# Antibody variants against Roseateles thioredoxin

The target is thioredoxin from Roseateles.

Target sequence: MSTAPLIVCLCAAWCRTCDGYRATFDAVAQQFPDWRFVWVDIEEQSALVDDYEVETFPCLLAGQGTALQFAGPVTPHAPTLTRLLASLGGNPSAAVKDAAAQQLWQRLRPASD

Starting antibody Fv, numbered sequentially along its heavy (H:) and light (L:) chains: VH: QVQLQQSGPELVKPGASVKISCKASGYTFTHFFISWVKQRPGEGPEWIGRIDPSDGDTSSTGKFKDKATLTADKSSNTAYIHLSSLTSEDSAVYFCARILPTRGLGYWGQGTTLTVSS VL: DIQMTQSPASLSASVGEAVTITCRLSENGNNWFAWYQQKQGKSPQLLVYRASKLAEGVPSRFSGSGSGTQFSLKINSLQPEDFGTYYCQHYSKGRFTFGGGTKLEIK

In silico complex, binder last:
């Protein structure tokens, strides 16, 4: 069973840092065409976010299939994102264990997974 | 432990200005927004605004737009509220609090009492 | 702007009783709704967030409920330390709005 790796950015429309980061996120997506890049506004999709606690923006979740490999806030810079994606591309065995993050990951994954 | 330590009480005359500080410790200062809240005696809290310490971006209610200026100093992990043209209506306790966007105001400073008196 | 009406404004109750405090919004809001407790001379403390989730360290006798335009905080089996003032709060679009408060006093 093979699925494309997924990275999700959680942000809010009122956040100026998020406005700038959207451009960064989309630009990095062009460098990683095998990854799915998804942007989630936490207020527009509040039921999706549910009990996951966002500390600040931007907040990323990244993984492949059922394996969530990263969840948490990041600095809003392209090199930070590219290094994260390069690091995750090699080894899915280091799963994030936070229960709320895992539950959010299950809601974020395509239904066919 | 997350801690927000505010400056001490202020007694000032009408027309003056004051700057209240909120020093953060126990977390990465630039990762979290700081809110400011006003509470007059016998009244409920009133949200003033917030600052993003990472870039200095601020948002405040229209009521406080010309009264309060929010700043942050990354080198000292300190947020500030500057209150200008003080009147007796500005006499209150002022709190800083750390915003958790999906959770609310989870960590509060101890409050700073401002008294504006002739 | 969303208007918030918190009721009752004051409430007297005895240790061991259950009480309910309500907050009504002027229009349908999301579930980004919180309750705070404030002791005299202290800062507010978060009790409930996302309408129904207990903050860390909050006893299970506290519970929040509601959605849309009406939200409630229930305190079962009141303890001496529960007396004080309670505030509801709604969060939307980066802005916070507080209710007017409910002072809970010992009977």
């Amino acid at each position: 069973m093979s699925t494309a790796p997924l990275i999700v950015c959680l942000c809010a429309a009122w956040c100026r840092t998020c406005d700038g980061y959207r451009a960064t996120f989309d630009a990095v997506a062009q460098q990683f065409p095998d990854w799915r890049f998804v942007w989630v506004d936490i207020e527009e999709q509040s039921a999706l976010v549910d009990d996951y606690e966002v500390e600040t923006f931007p907040c990323l979740l990244a993984g492949q299939g059922t394996a969530l490999q990263f969840a948490g806030p990041v600095t809003p810079h392209a090199p930070t994102l590219t290094r994260l994606l390069a690091s995750l591309g090699g080894n899915p065995s280091a799963a994030v264990k936070d229960a709320a993050a895992q539950q959010l990951w299950q809601r974020l994954r395509p239904a066919s997974d | 432990q997350v801690q927000l330590q505010q400056s001490g009480p202020e007694l000032v005359k009408p027309g003056a200005s004051v700057k209240i500080s909120c020093k953060a410790s126990g977390y990465t200062f630039t990762h979290f927004f700081i809110s400011w809240v006003k509470q007059r005696p016998g009244e409920g809290p009133e949200w003033i605004g917030r600052i993003d310490p990472s870039d200095g971006d601020t948002s405040s209610t229209g009521k406080f737009k010309d009264k309060a200026t929010l700043t942050a100093d990354k080198s000292s992990n300190t947020a500030y509220i500057h209150l200008s043209s003080l009147t007796s209506e500005d006499s209150a306790v002022y709190f800083c609090a750390r915003i958790l966007p999906t959770r609310g105001l989870g960590y509060w400073g101890q409050g700073t009492t401002l008294t504006v008196s002739s | 702007d969303i208007q918030m009406t918190q009721s009752p404004a004051s409430l007297s109750a005895s240790v061991g009783e259950a009480v309910t405090i309500t907050c009504r919004l002027s229009e349908n809001g999301n579930n980004w709704f919180a309750w705070y407790q404030q002791k005299q001379g202290k800062s507010p403390q978060l009790l409930v967030y996302r309408a129904s989730k207990l903050a860390e360290g909050v006893p299970s006798r506290f519970s929040g409920s509601g959605s849309g335009t009406q939200f409630s905080l229930k305190i079962n089996s009141l303890q001496p330390e529960d007396f004080g003032t309670y505030y509801c709060q709604h969060y939307s679009k980066g802005r916070f709005t507080f209710g007017g408060g409910t002072k809970l006093e010992i009977k």

All structures and binding effects here are computed rather than measured.

## Leucine in place of H:Ser54

Q: Is leucine in place of H:Ser54 likely to gain or lose affinity?

A: Likely to gain, and this variant becomes the running best. Serine in this CDR-H2 position makes no lasting contact, while leucine just reaches target Thr17 and Pro76. The benefit may be indirect, since H:Phe33 now rests on target Cys15, and H:Arg50 and H:Asp55 gain hydrogen bonds to target Trp14 and Arg16, respectively.

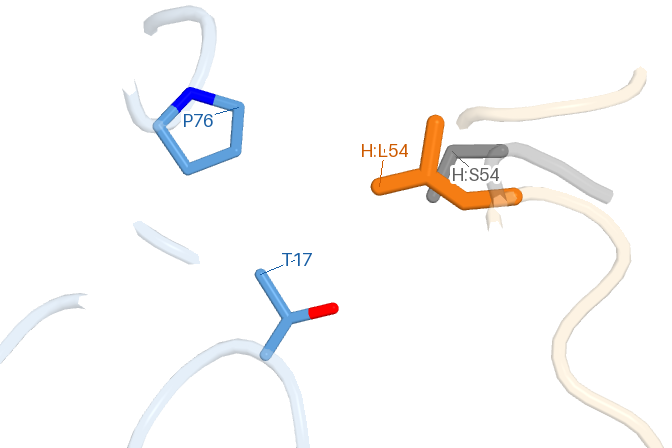
Leucine in place of H:Ser54 near target Thr17 and Pro76, with the old side chain gray, the new one orange and target residues blue. The close-ups each come from a single predicted structure, whose polar contacts are dashed; the description keeps to bonds found in a majority of the models.

## Asparagine in place of L:Gly94

Q: Does asparagine in place of L:Gly94 weaken predicted binding?

A: Yes, so it is dropped. Glycine in CDR-L3 only grazes target Trp14 and Glu43. Asparagine presses against Trp14, as H:Pro101 now does, but H:Arg50 loses its packing there and H:Phe33 leaves target Cys15. The added side chain seems to displace better contacts.

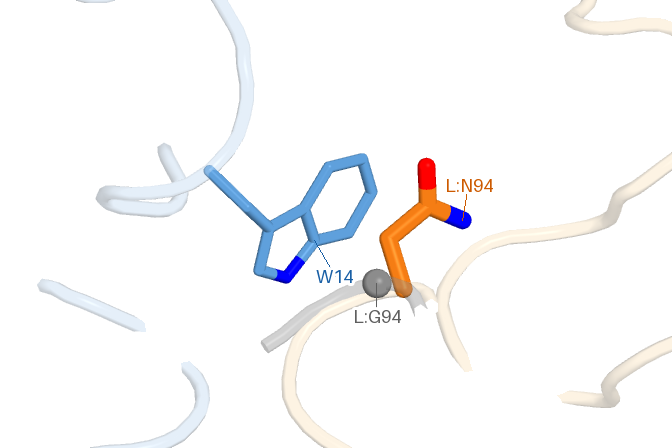
Asparagine in place of L:Gly94, with target Trp14.

## Threonine in place of H:Ile99

Q: Should threonine in place of H:Ile99 be avoided?

A: Yes, predicted binding drops sharply, and no reliable complex emerges. Isoleucine only brushes target Glu55, so contacts explain little. Its hydrophobic bulk may support the CDR-H3 loop.

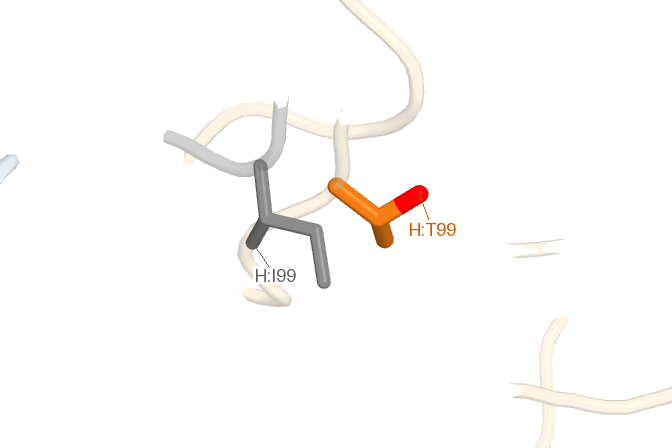
Threonine in place of H:Ile99, with no target residue close enough to draw.

## Aspartate in place of L:Trp32

Q: I can only afford variants expected to improve binding. Does aspartate in place of L:Trp32 qualify?

A: It doesn't; predicted binding falls steeply and the pose becomes uncertain. This CDR-L1 tryptophan covers target Ile42, Glu43 and Ser46. Aspartate probably offers too little surface and brings negative charge to an acidic patch.

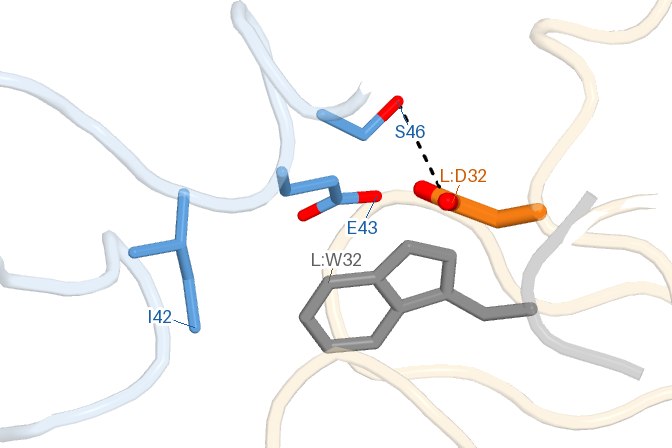
Aspartate in place of L:Trp32, with target Ile42, Glu43 and Ser46.

## Valine in place of H:Asp57

Q: Is affinity likely to rise or fall with valine in place of H:Asp57?

A: Likely to fall a long way, with no dependable pose. This CDR-H2 aspartate lies against target Arg16 and forms a salt bridge with it. Valine has no charge to offer, which probably explains the loss.

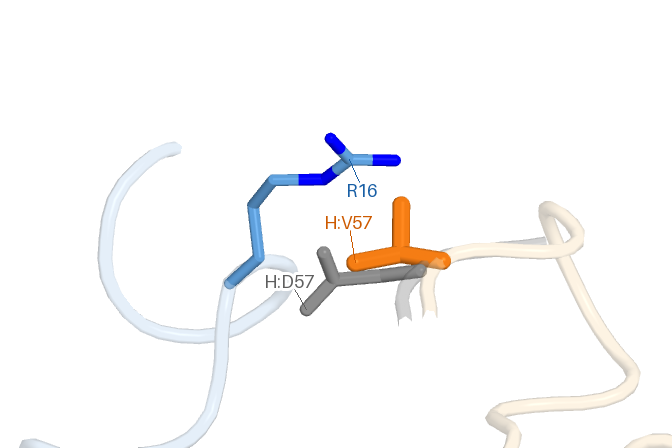
Valine in place of H:Asp57, laid onto the earlier pose beside target Arg16.

## Tyrosine in place of H:Pro101

Q: Does tyrosine in place of H:Pro101 make a weaker binder?

A: Yes, a much weaker one is predicted, and it cannot be placed with confidence. This CDR-H3 proline nestles against target Glu55 and Phe57, in a space that is probably too tight for tyrosine's ring.

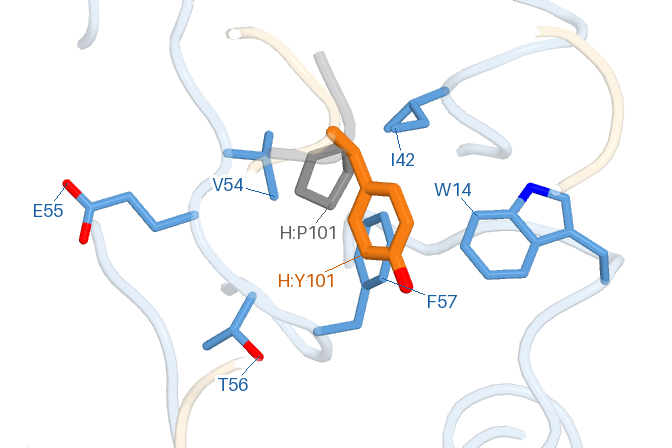
Tyrosine in place of H:Pro101, with target Trp14, Ile42 and Val54 through Phe57.

## Asparagine in place of L:Lys53

Q: Is asparagine in place of L:Lys53 one to avoid?

A: Yes, predicted binding drops. This CDR-L2 lysine forms a salt bridge with target Asp50 and leans on Asp51. Asparagine, shorter and neutral, holds neither. Heavy-chain contacts also shift from target Trp14, Cys15 and Arg16 toward Thr17, Thr56 and Phe57, apparently without compensating.

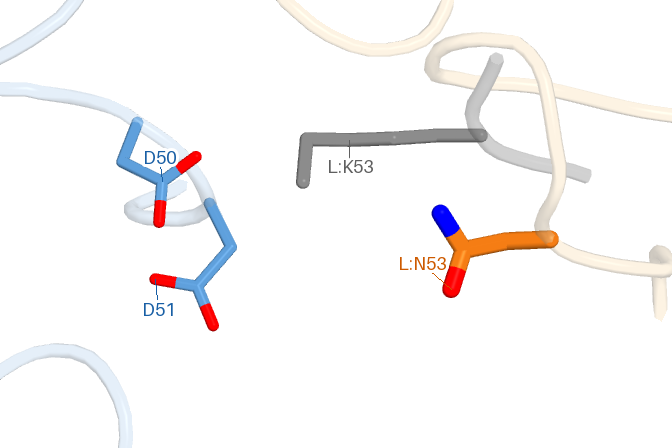
Asparagine in place of L:Lys53, with target Asp50 and Asp51.

## Lysine in place of L:Tyr49

Q: On a budget for predicted improvements only, does lysine in place of L:Tyr49 qualify?

A: It doesn't; expected binding falls sharply, leaving no trustworthy pose. This framework tyrosine hydrogen-bonds to target Glu53. Lysine could in principle pair with that acid, but its flexible chain may be a poor substitute for an aromatic ring.

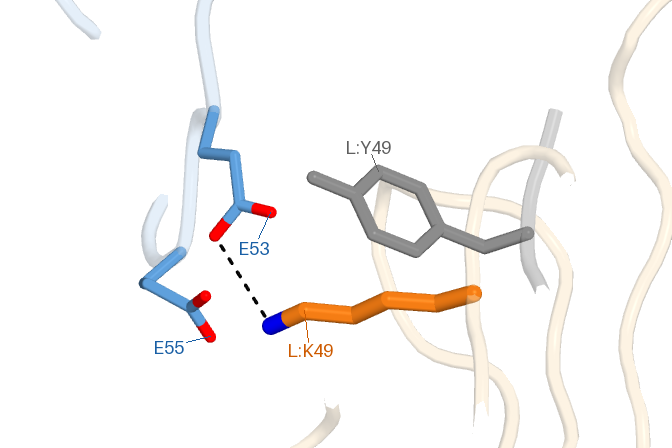
Lysine in place of L:Tyr49, with target Glu53 and Glu55.

## Glutamine in place of H:Thr102

Q: Is glutamine in place of H:Thr102 likely to gain or lose affinity?

A: Likely to lose a great deal. This CDR-H3 threonine sits against target Val54 and hydrogen-bonds to its backbone. The longer glutamine instead reaches target Ile42 and the backbone of Asp50 and Tyr52, while H:Asp55 loses its hydrogen bond to target Arg16. The new bonds seem a poor trade for the close fit at Val54.

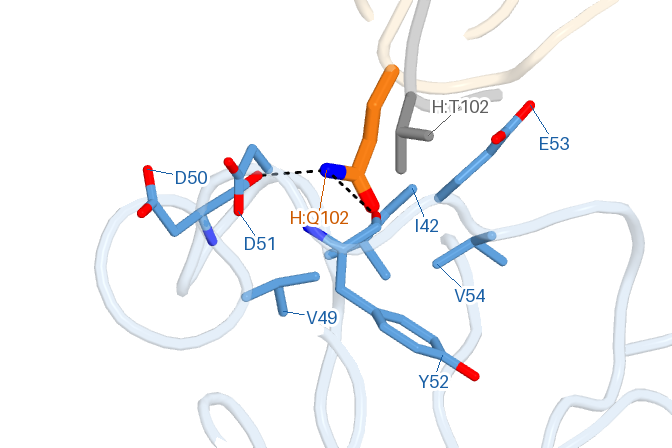
Glutamine in place of H:Thr102, with target Ile42 and Val49 through Val54.

## Tryptophan in place of H:Phe32

Q: Does tryptophan in place of H:Phe32 weaken binding?

A: Yes, the predicted loss is large. Both rings lie against target Glu55 from CDR-H1, but with tryptophan, H:Phe33 leaves target Cys15 and H:Asp55 loses its hydrogen bond to target Arg16. The extra bulk may unseat neighbouring contacts.

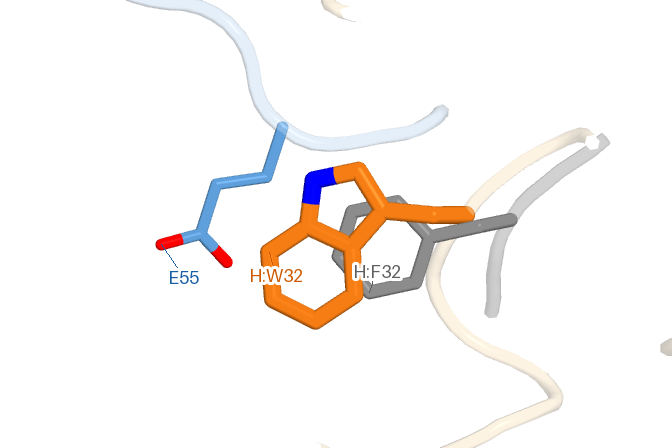
Tryptophan in place of H:Phe32, with target Glu55.

## Arginine in place of L:Tyr91

Q: Should arginine in place of L:Tyr91 be avoided?

A: Yes, modelled binding drops steeply. Tyrosine in CDR-L3 has no persistent contact at this stage. Arginine adds a salt bridge to target Glu43, and some nearby contacts appear, but H:Arg50 loses its packing on target Trp14 and H:Asp55 its hydrogen bond to target Arg16. The ring may help organize the binding site.

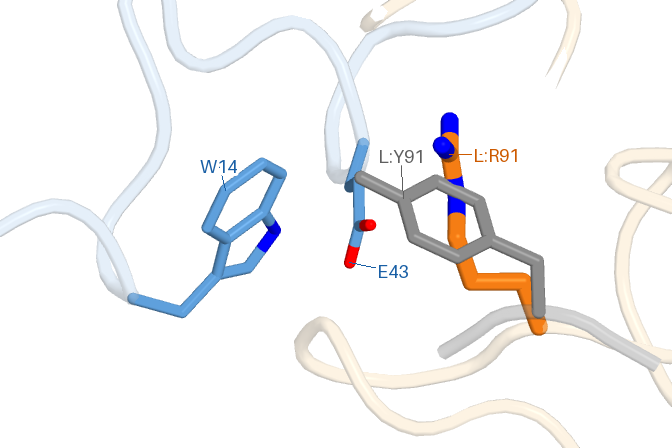
Arginine in place of L:Tyr91, with target Trp14 and Glu43.

## Leucine in place of H:Asp57

Q: If I only pay for expected gains, does leucine in place of H:Asp57 qualify?

A: It doesn't; predicted binding is far weaker, with no convincing pose. Like valine, leucine cannot reproduce aspartate's salt bridge with target Arg16. Two hydrophobic shapes faring alike suggests that the charge matters.

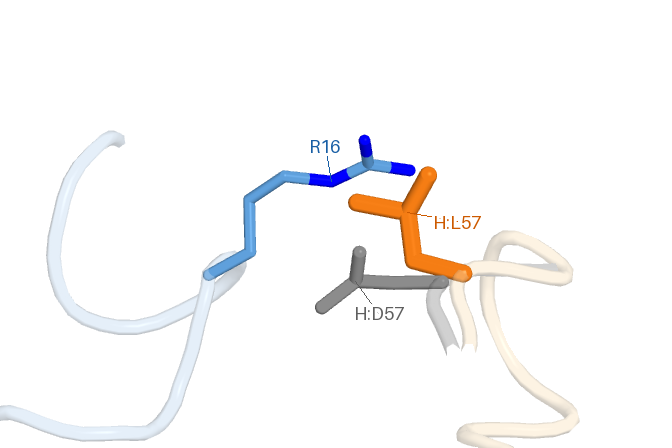
Leucine in place of H:Asp57, laid onto the earlier pose beside target Arg16.

## Tryptophan in place of L:Ser92

Q: Is affinity likely to rise or fall with tryptophan in place of L:Ser92?

A: Likely neither, so serine stays. From CDR-L3, serine skims target Glu43, whereas tryptophan spreads over Glu43 and Glu44. Covering charged residues with a largely nonpolar ring may bring little net benefit.

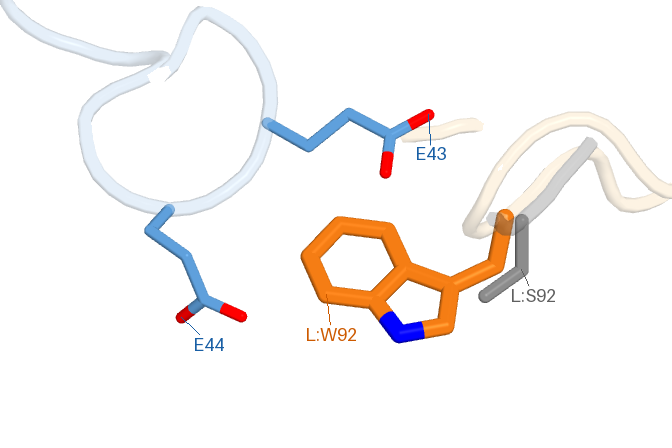
Tryptophan in place of L:Ser92, with target Glu43 and Glu44.

## Valine in place of H:Pro101

Q: Does valine in place of H:Pro101 make a weaker binder?

A: No, a stronger one is predicted, and it becomes the running best. Valine keeps proline's packing against target Glu55 and Phe57 and adds backbone-to-backbone hydrogen bonds with Val54 and Glu55. Unlike proline it has a backbone NH, and unlike tyrosine it is compact, which may explain the gain.

Elsewhere, H:Phe33 meets target Phe57, H:Leu54 settles on target Pro76 and H:Arg103 pairs with target Glu55. H:Arg50 loses its hydrogen bond to target Trp14, and L:Lys53 its packing on target Asp51.

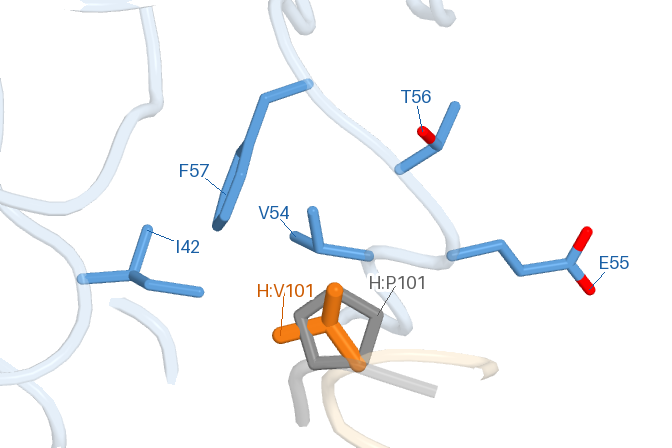
Valine in place of H:Pro101, with target Ile42 and Val54 through Phe57.

## Phenylalanine in place of L:Tyr49

Q: Is phenylalanine in place of L:Tyr49 one to avoid?

A: Not necessarily; it is predicted to be about neutral, and tyrosine stays. Phenylalanine gives up the hydrogen bond to target Glu53 but still rests against it. Together with the lysine variant, this suggests the ring matters more than the hydroxyl.

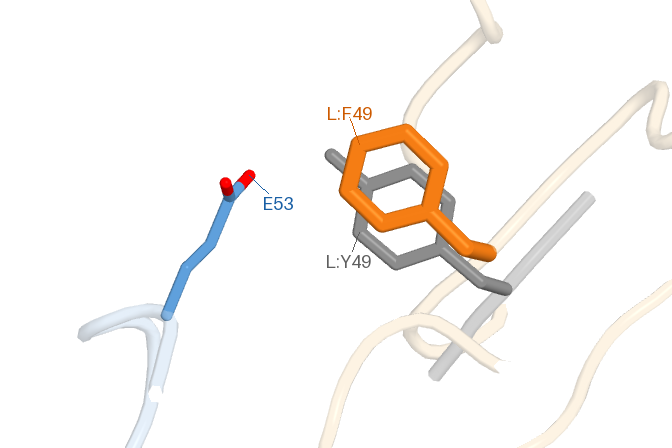
Phenylalanine in place of L:Tyr49, with target Glu53.

## Glutamate in place of H:Gly56

Q: My budget covers only predicted gains. Does glutamate in place of H:Gly56 qualify?

A: It doesn't; expected binding is about flat, so glycine stays. Both residues merely graze target Arg16 from CDR-H2, and the added charge forms no salt bridge.

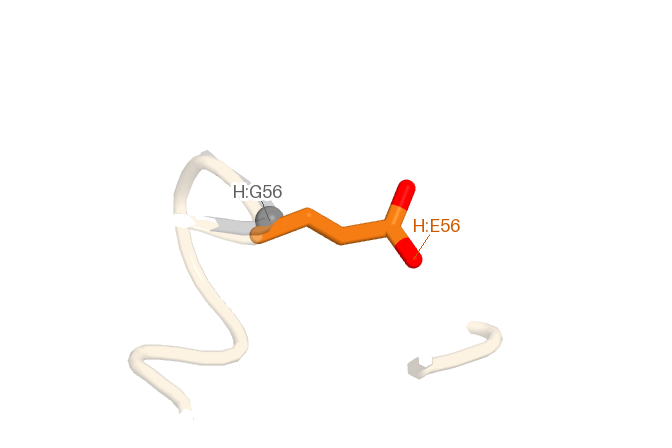
Glutamate in place of H:Gly56, with no target residue close enough to draw.

## Glutamate in place of H:Asp55

Q: Is glutamate in place of H:Asp55 likely to gain or lose affinity?

A: Likely to lose. This CDR-H2 aspartate holds target Arg16 through a salt bridge and a backbone hydrogen bond. Glutamate keeps neither, and H:Asp57 loses its salt bridge too, although L:Tyr91 gains contact with target Trp14. The charge is unchanged, so the extra length probably spoils the geometry.

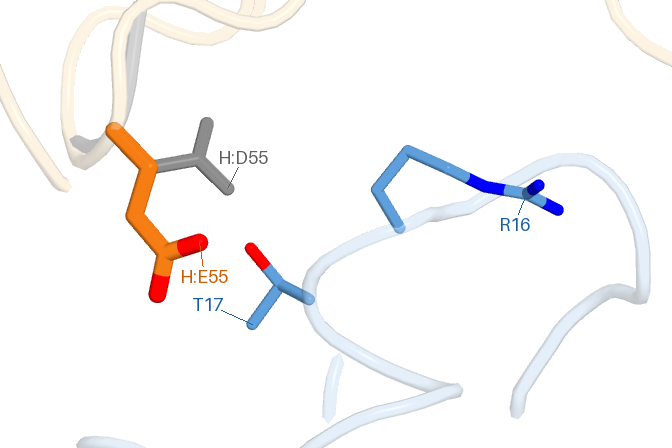
Glutamate in place of H:Asp55, with target Arg16 and Thr17.

## Methionine in place of H:His31

Q: Does methionine in place of H:His31 weaken predicted binding?

A: No, it strengthens it, and this variant becomes the running best. Both residues hydrogen-bond to target Thr56 through their CDR-H1 backbone. Methionine also reaches target Pro73, whose nonpolar ring plausibly suits a flexible hydrophobic side chain.

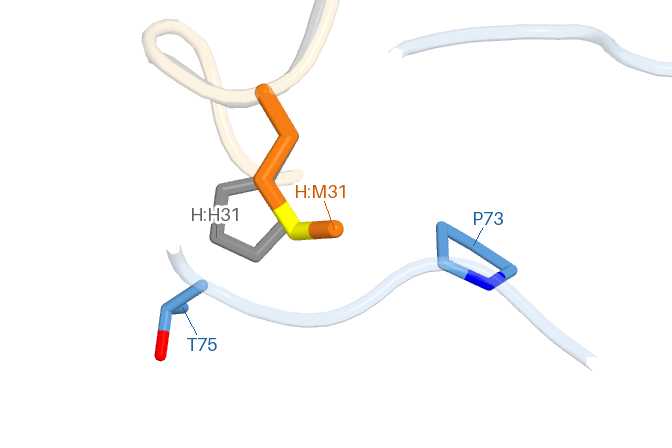
Methionine in place of H:His31, with target Pro73 and Thr75.

## The overall best design

The best design carries H:Leu54, H:Val101 and H:Met31. It is predicted to bind far better than the start, with a confidently modelled interface.

Final sequence: VH: QVQLQQSGPELVKPGASVKISCKASGYTFTMFFISWVKQRPGEGPEWIGRIDPLDGDTSSTGKFKDKATLTADKSSNTAYIHLSSLTSEDSAVYFCARILVTRGLGYWGQGTTLTVSS VL: DIQMTQSPASLSASVGEAVTITCRLSENGNNWFAWYQQKQGKSPQLLVYRASKLAEGVPSRFSGSGSGTQFSLKINSLQPEDFGTYYCQHYSKGRFTFGGGTKLEIK

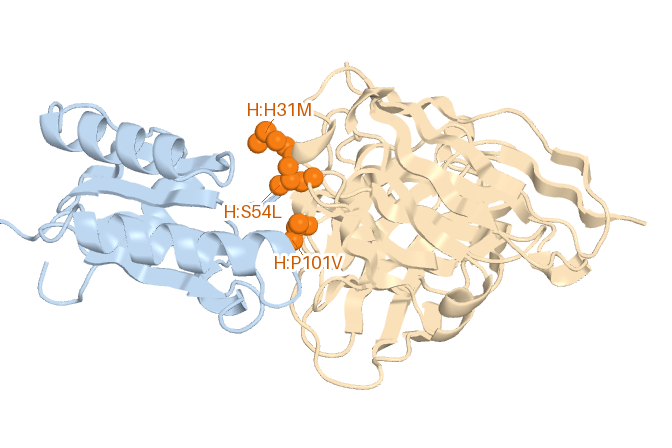
The whole final complex, with the target pale blue, the binder pale orange and the changed side chains as orange spheres.

## What this target wants from a binder

The predictions favor short acidic side chains at H:55 and H:57 to hold target Arg16. Along target Glu53 to Phe57, they favor compact H:Val101 and H:Thr102, with H:Arg103 supplying positive charge. L:Lys53 is preferred to asparagine near target Asp50 and Asp51.

Aromatic rings carry much of the remaining interface: H:Phe33 on target Trp14, Cys15 and Phe57, H:Phe32 on Glu55 and Thr56, L:Trp32 on Ile42, Glu43 and Ser46, L:Tyr91 beside Trp14 and Glu43, and tyrosine or phenylalanine at L:49 against Glu53. Hydrophobic H:Met31 and H:Leu54 suit target Pro73 and Pro76.

The predictions argue against bulkier residues at H:32, H:101, H:102 and L:94, against threonine for H:Ile99, and against lengthening H:Asp55 or making H:Asp57 hydrophobic. They also disfavor trading the light chain's interface rings for charges, even when a new salt bridge forms.